# A helical minibinder on the loops of a PEP-CTERM protein

The surface this binder covers is made mostly of loops, which present aromatic rings, small polar side chains and exposed backbone, alongside several aspartates. It belongs to a PEP-CTERM sorting domain-containing protein from Cyanophyceae. All structures and binding effects described here are computed estimates that await experimental confirmation.

Target sequence: MNRLSIANPTHLVPALAASLALATIAAPTNAQTVVSGYTTGGDDMNGMQVLVDFLDGSSESAIWGTTGYNAGGAFGTTWGLSLTSSTTFGAPWTFSATNKLVRSLSINAIPGNTMWDTDWPTYPGTPGSANGWTFQVASGQAPDAYSYSVPIDISVGDIWGTLSMQWLNGFTGTMRFYGDTDNGTASNPVQAAKPVPEPGTILALATVGALSAATRRRRNQLG

Starting binder, 93 residues: RTPREQLEKKLRQIEDLAESARENPELNLPYRLKILKLYREMVDIVQAALAAGKSSEEDEKVLLERLEEAEEGIEEGLKNLPEYREEAAEYAQ

Folding the sequences together gives this model.
């Protein structure tokens, strides 16, 4: 799939390379999303919506809120989801349920101005997001399946609105897992907000890539 | 939620990630790349706060000290990641 168009050359002069911003206005491939990329800690995700479905067919939801310094959680009648850390990168979430068997847990980050960042730790991923951490069980009964849904970035495919997991025979007890989240202002999964991308690094690389491809195409085609 | 409070949170995140890197040597590269990103984010926070022009003289002094700290952190991170210099540079810009 050569949708990458990496070789894009145009216009050598550094200062006037900015003149190319004009051409990118017509950039029809607005598929690339730029996000703020600020990693979140436990007290940075207020508003996330957590939904728990039980084997008996009932369900509960709760809203993530701050519970202390770098700490947050969402709590239902017999269950809780919490995290205490300055950053979700490499720090485990804790999910506990004590009475009713849980069929599924779904964590919708978008209402919390938050996004799931699923790239493995050494890839830059979506510009502005930096490296992420895909769902990984740290301890306890692993779900039978997990999935990410509501894509926010379809160009790289590493930024999502919702993380879900399921236990076919039900879950009680305590399970801990990793999953990286970043700040985001997207209220629409297809329109990730970009309040302040990291200037120069990933955005400049994406811009330079597009610019280089345009520059190379023009120089090679000047005929 | 002031710029100074945001910077203190970033420094705490860096400190926690550095500890995680020491405890998990096999994941040292991912943690160090994330730390570089956090130092870059500190630069952005300071630049935005100074551009807003609402900082007191005392706050401005603190902001400039944090900026120097972040720039030193970026320089040190790039120096300590020679094998992955290209990847690290992407996070530091």

Binder helix 1 runs past target D43, D44 and S86, while helix 2 stretches from target P121 and F89 to Y38. Each mutant is compared with the parent sequence, meaning the best design so far. Swaps carry forward only when their mutant becomes the parent.

## Helix 2 and the C-terminal end

In this model, L38→F appears to leave the binder far worse at binding the target. The leucine, on helix 2, only grazes target T39, and the mutant cannot be placed reliably on the target. The ring may be too bulky for the site, though there is no dependable structure to show it.

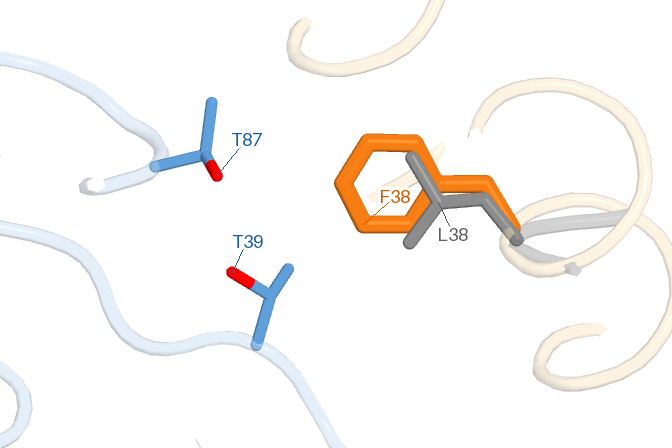
L38→F laid onto the parent's pose, with the old side chain gray, the new one orange, and target T39 and T87 blue. Each close-up shows one of several predicted models, with close polar atoms joined by dashes; the text goes by what most predictions agree on, which may be fewer bonds.

Bottom line on Q93→R: improved predicted binding. Neither side chain at the binder's C-terminus holds a lasting contact, so the gain has no direct explanation. The pose shifts, however: binder K10 and E41 gain hydrogen bonds to the backbone of target T39, and binder L38 settles against that threonine. This mutant becomes the parent sequence.

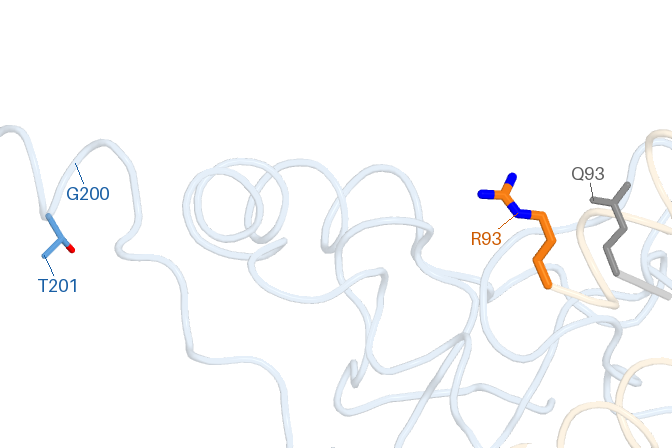
Q93→R, shown with target G200 and T201.

The computed annotation for L33→R + E41→V is strongly affinity-reducing. Both swaps lie on helix 2. Arginine keeps the leucine's contact with target Y123 and adds a hydrogen bond to target N131. Valine still rests on target Y38 but cannot make the glutamate's hydrogen bonds to target T39. That loss is a plausible cause, although the swaps are not tested separately.

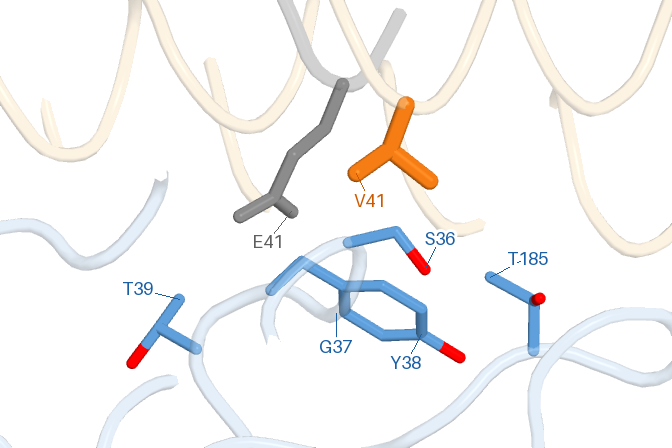
E41→V, shown with target G37, Y38, T39 and T185.

The binder with A18→G + L38→V is predicted to outbind the parent sequence. Position 18, on helix 1, has no stable target contact either way. The shorter valine stays against target T39, and in the shifted pose the binder's D44 touches target V35 and hydrogen-bonds to target Y38. A compact side chain may let helix 2 seat better, but the glycine could also contribute. Both swaps carry forward.

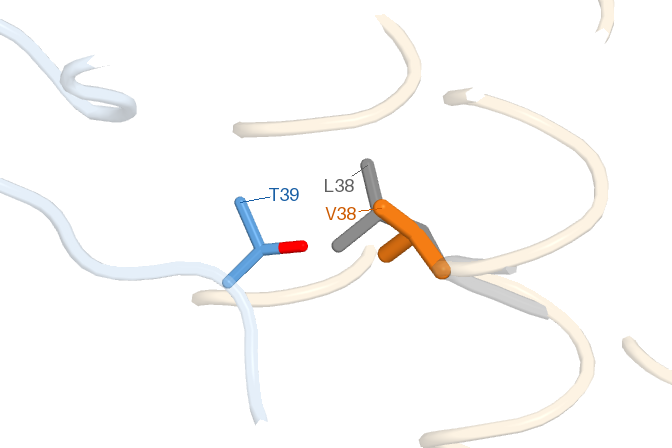
L38→V beside target T39, with the old binder laid onto the new pose.

## Around target Y38, and along helix 3

When Q47→E + E71→K is introduced into the parent sequence, modelled binding holds roughly steady. These positions, on helices 2 and 3, engage the target neither before nor after, which probably explains why their charges can change. The binder's D44 slips off target V35 at no evident cost.

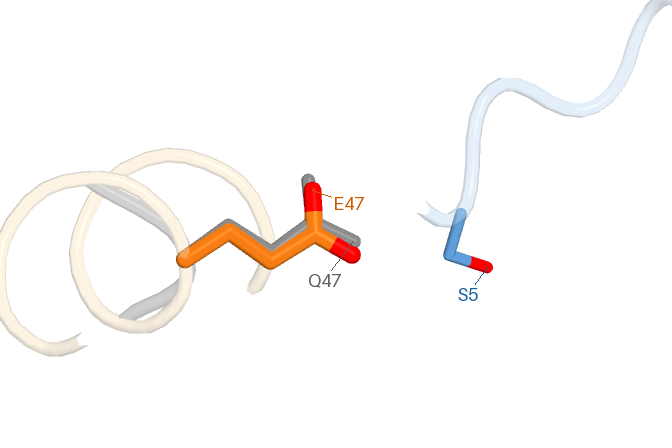
Q47→E with target S5, the old binder laid onto the new pose.

In this model, E41→F + L78→Y appears to make a far poorer binder. Position 78, on helix 3, remains without a settled contact. Phenylalanine 41 lies against target Y38 but gives up the hydrogen bonds to target T39, and binder K10 and V38 lose hold of that threonine too. Together with the valine at 41, this suggests that hydrophobic contact cannot replace the carboxylate.

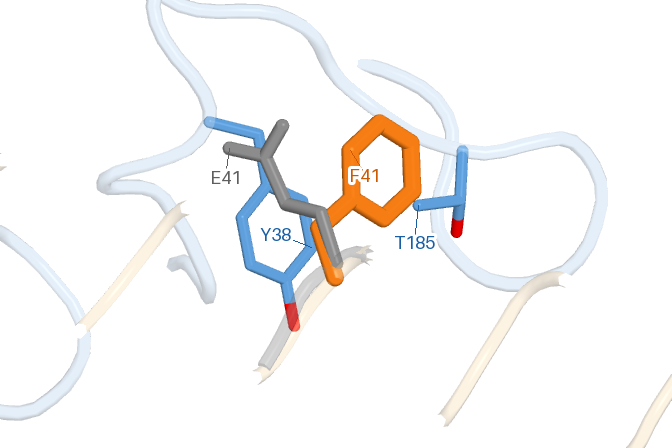
E41→F with target Y38 and T185, the old binder laid onto the new pose.

Bottom line on A48→H + L78→E: better computed binding. Alanine 48, on helix 2, has no regular partner, whereas histidine reaches target A186 and hydrogen-bonds to target S187. Residue 78 still makes no lasting contact. As the pose adjusts, binder K9 regains a salt bridge to target D44, and binder L33 meets target P121 and T122. The histidine offers the more visible explanation, but the credit belongs to the pair, which joins the parent sequence.

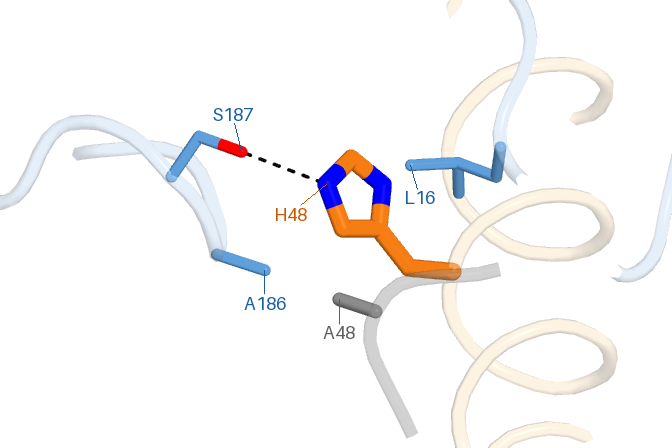
A48→H, shown with target L16, A186 and S187.

## Helix 1 and the acidic loop

The predicted annotation for Q13→K + E78→A is sharply affinity-reducing. Lysine 13 retains the glutamine's hydrogen bonds to the backbone of target T39 and S86, and even adds a salt bridge to target D44. Neither residue at 78 engages the target. These contacts do not explain the drop, but the binder adopts a different pose. An extra salt bridge is evidently no guarantee of a better design.

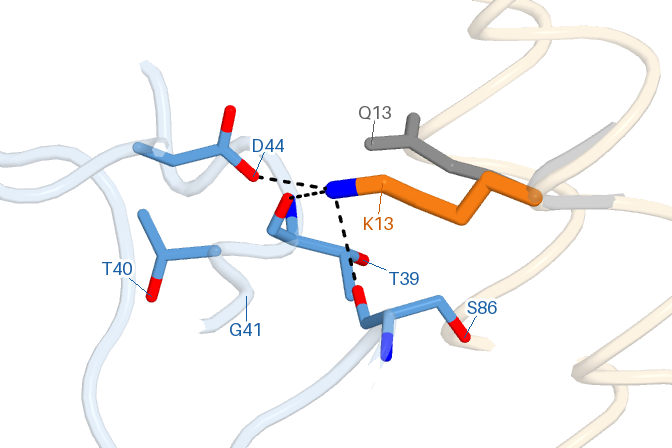
Q13→K with target T39, D44 and S86, the old binder laid onto the new pose.

The binder with K9→I is expected to roughly match the parent sequence. Lysine forms salt bridges with target D43 and D44 and a hydrogen bond with target N70. Isoleucine loses them all, and binder H48 also leaves target A186. Charged contacts may earn little here, perhaps because water satisfies those groups nearly as well.

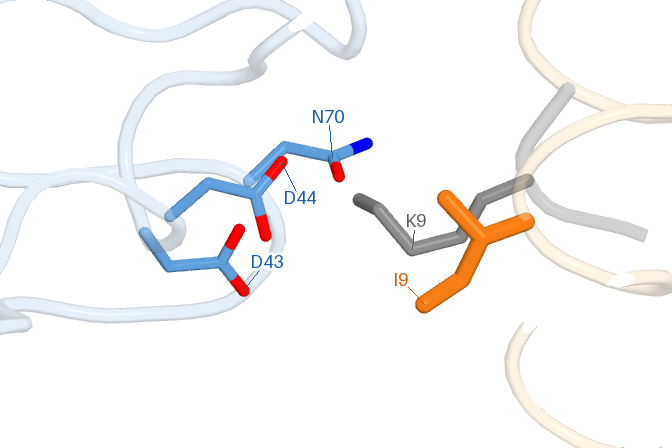
K9→I, shown with target D43, D44 and N70.

## The rim of the interface

When R40→F + I74→E enters the parent sequence, predicted binding declines. Arginine 40, on helix 2, only brushes target T33 and V35, and phenylalanine is similarly loose against target V35 and Y123. Position 74, on helix 3, has no persistent contact in either form. Binder V38 comes away from target T39, so the harm may be indirect, through the seating of the helices.

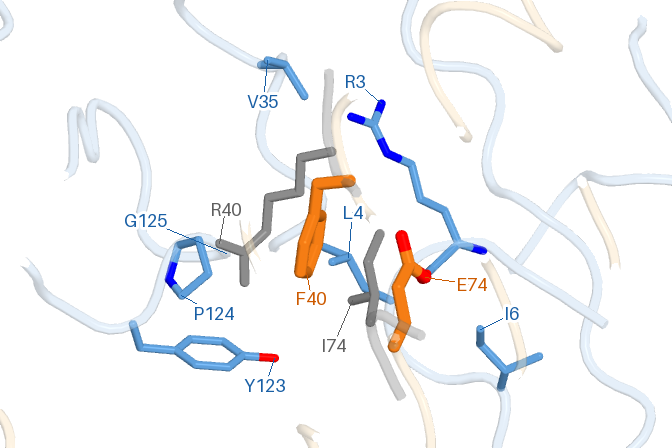
R40→F + I74→E, shown with target residues including R3, L4, V35 and Y123.

In this model, P30→I + H48→L appears to leave binding about where it was. Early in helix 2, proline touches target W120, while isoleucine also reaches target F89 and P121. Leucine 48 abandons target A186 and S187 and merely skims target Y38. A gain may offset a loss, or neither change may matter much.

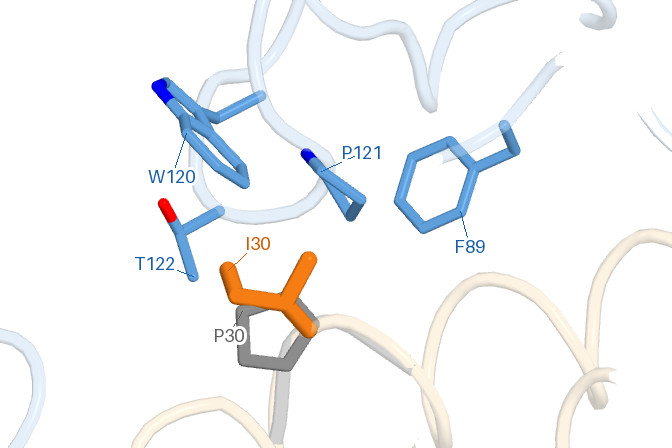
P30→I with target F89, W120, P121 and T122, the old binder laid onto the new pose.

Bottom line on K9→H + E71→W: predicted binding is essentially unaffected. Histidine 9 gives up the lysine's salt bridges and its link to target N70, but hydrogen-bonds to target D44. Tryptophan 71 finds target A27, P28 and A31, where glutamate had no partner. The added contact brings no net benefit, and position 9 again looks tolerant.

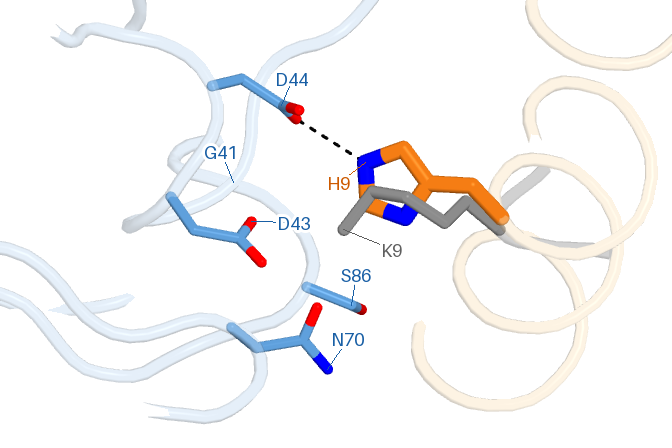
K9→H, shown with target D43, D44, N70 and S86.

The computed annotation for N24→L + E26→Q is affinity-neutral. Both positions lie in the loop between helices 1 and 2, and neither old nor new residues hold on to the target. Binder Y31 picks up contact with target W133, to little apparent effect.

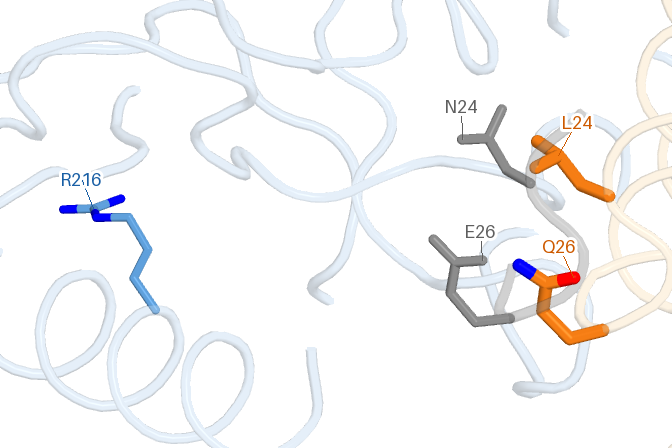
N24→L + E26→Q, shown with target R216.

The binder with R40→M + E76→Y is modelled as about equal to the parent sequence. Methionine rests on target T33, which arginine only grazes, and position 76 on helix 3 stays unengaged. Position 40 therefore seems not to need a positive charge. The earlier decline more likely reflects the phenylalanine or its companion, I74→E.

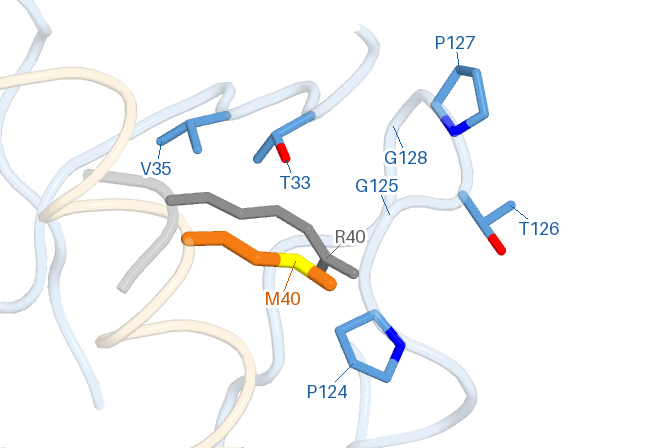
R40→M, shown with target T33, V35 and the stretch from P124 to G128.

## Helix 2 near target N131 and P121

When K37→D + L81→K is introduced, computed binding to the target weakens. Lysine 37 forms a salt bridge with target D182, hydrogen-bonds to the backbone of target G37 and leans on target N131. Aspartate only touches target Y38, and position 81 on helix 3 has no stable contact either way. Reversing the charge near a target carboxylate is the likelier cause, though this mutant does not isolate it.

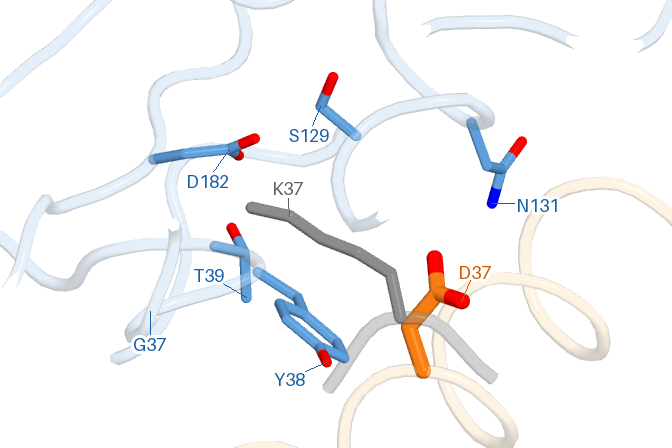
K37→D, shown with target G37, Y38, N131 and D182.

In this model, L33→Y + R85→V appears to leave the binder no better or worse at binding. Tyrosine lies against target P121 and T122 just as leucine does, suggesting room for either shape. On helix 3, neither residue at 85 keeps contact with the target.

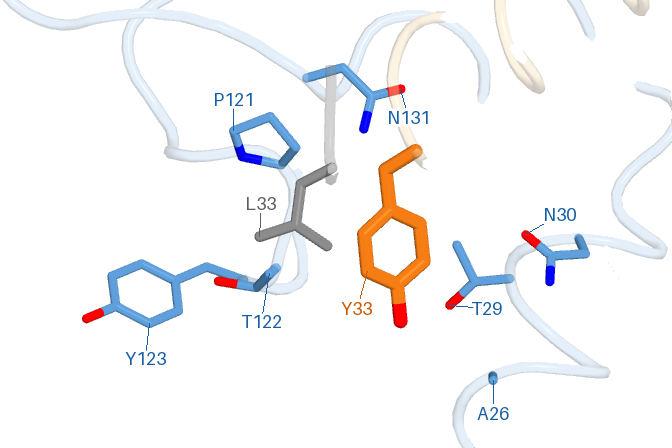
L33→Y, shown with target P121, T122, Y123 and N131.

## The whole interface

The best design carries A18→G + L38→V + A48→H + L78→E + Q93→R. It is predicted to bind far better than the start, and its interface is modelled with confidence.

Final binder: RTPREQLEKKLRQIEDLGESARENPELNLPYRLKILKVYREMVDIVQHALAAGKSSEEDEKVLLERLEEAEEGIEEGEKNLPEYREEAAEYAR

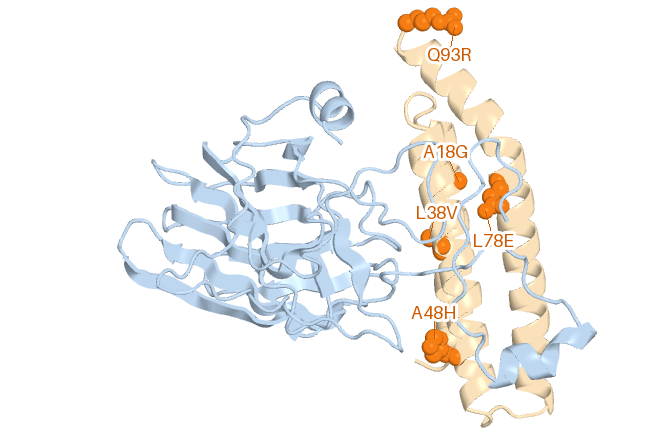
The final complex, with the target pale blue, the binder pale orange and side chains that differ from the start as orange spheres.

The predictions favor a binder organized around target T39. Binder K10, Q13 and E41 hydrogen-bond to its backbone, while a compact aliphatic residue at binder position 38 sits against it. They also favor lysine at 37, facing target D182. Binder K34 pairs with target D180 and D182, and binder Y31 and I45 cover target F89 and Y38, respectively, although no swap tests these three positions. Histidine at 48 extends the interface but may be replaceable, and binder positions 9, 30 and 33 accept some variation.

The clearest thing to avoid is phenylalanine at binder position 38. On the less direct evidence of paired swaps, the predictions also disfavor hydrophobic residues at 41, an acid at 37, lysine at 13, and phenylalanine at 40 combined with glutamate at 74.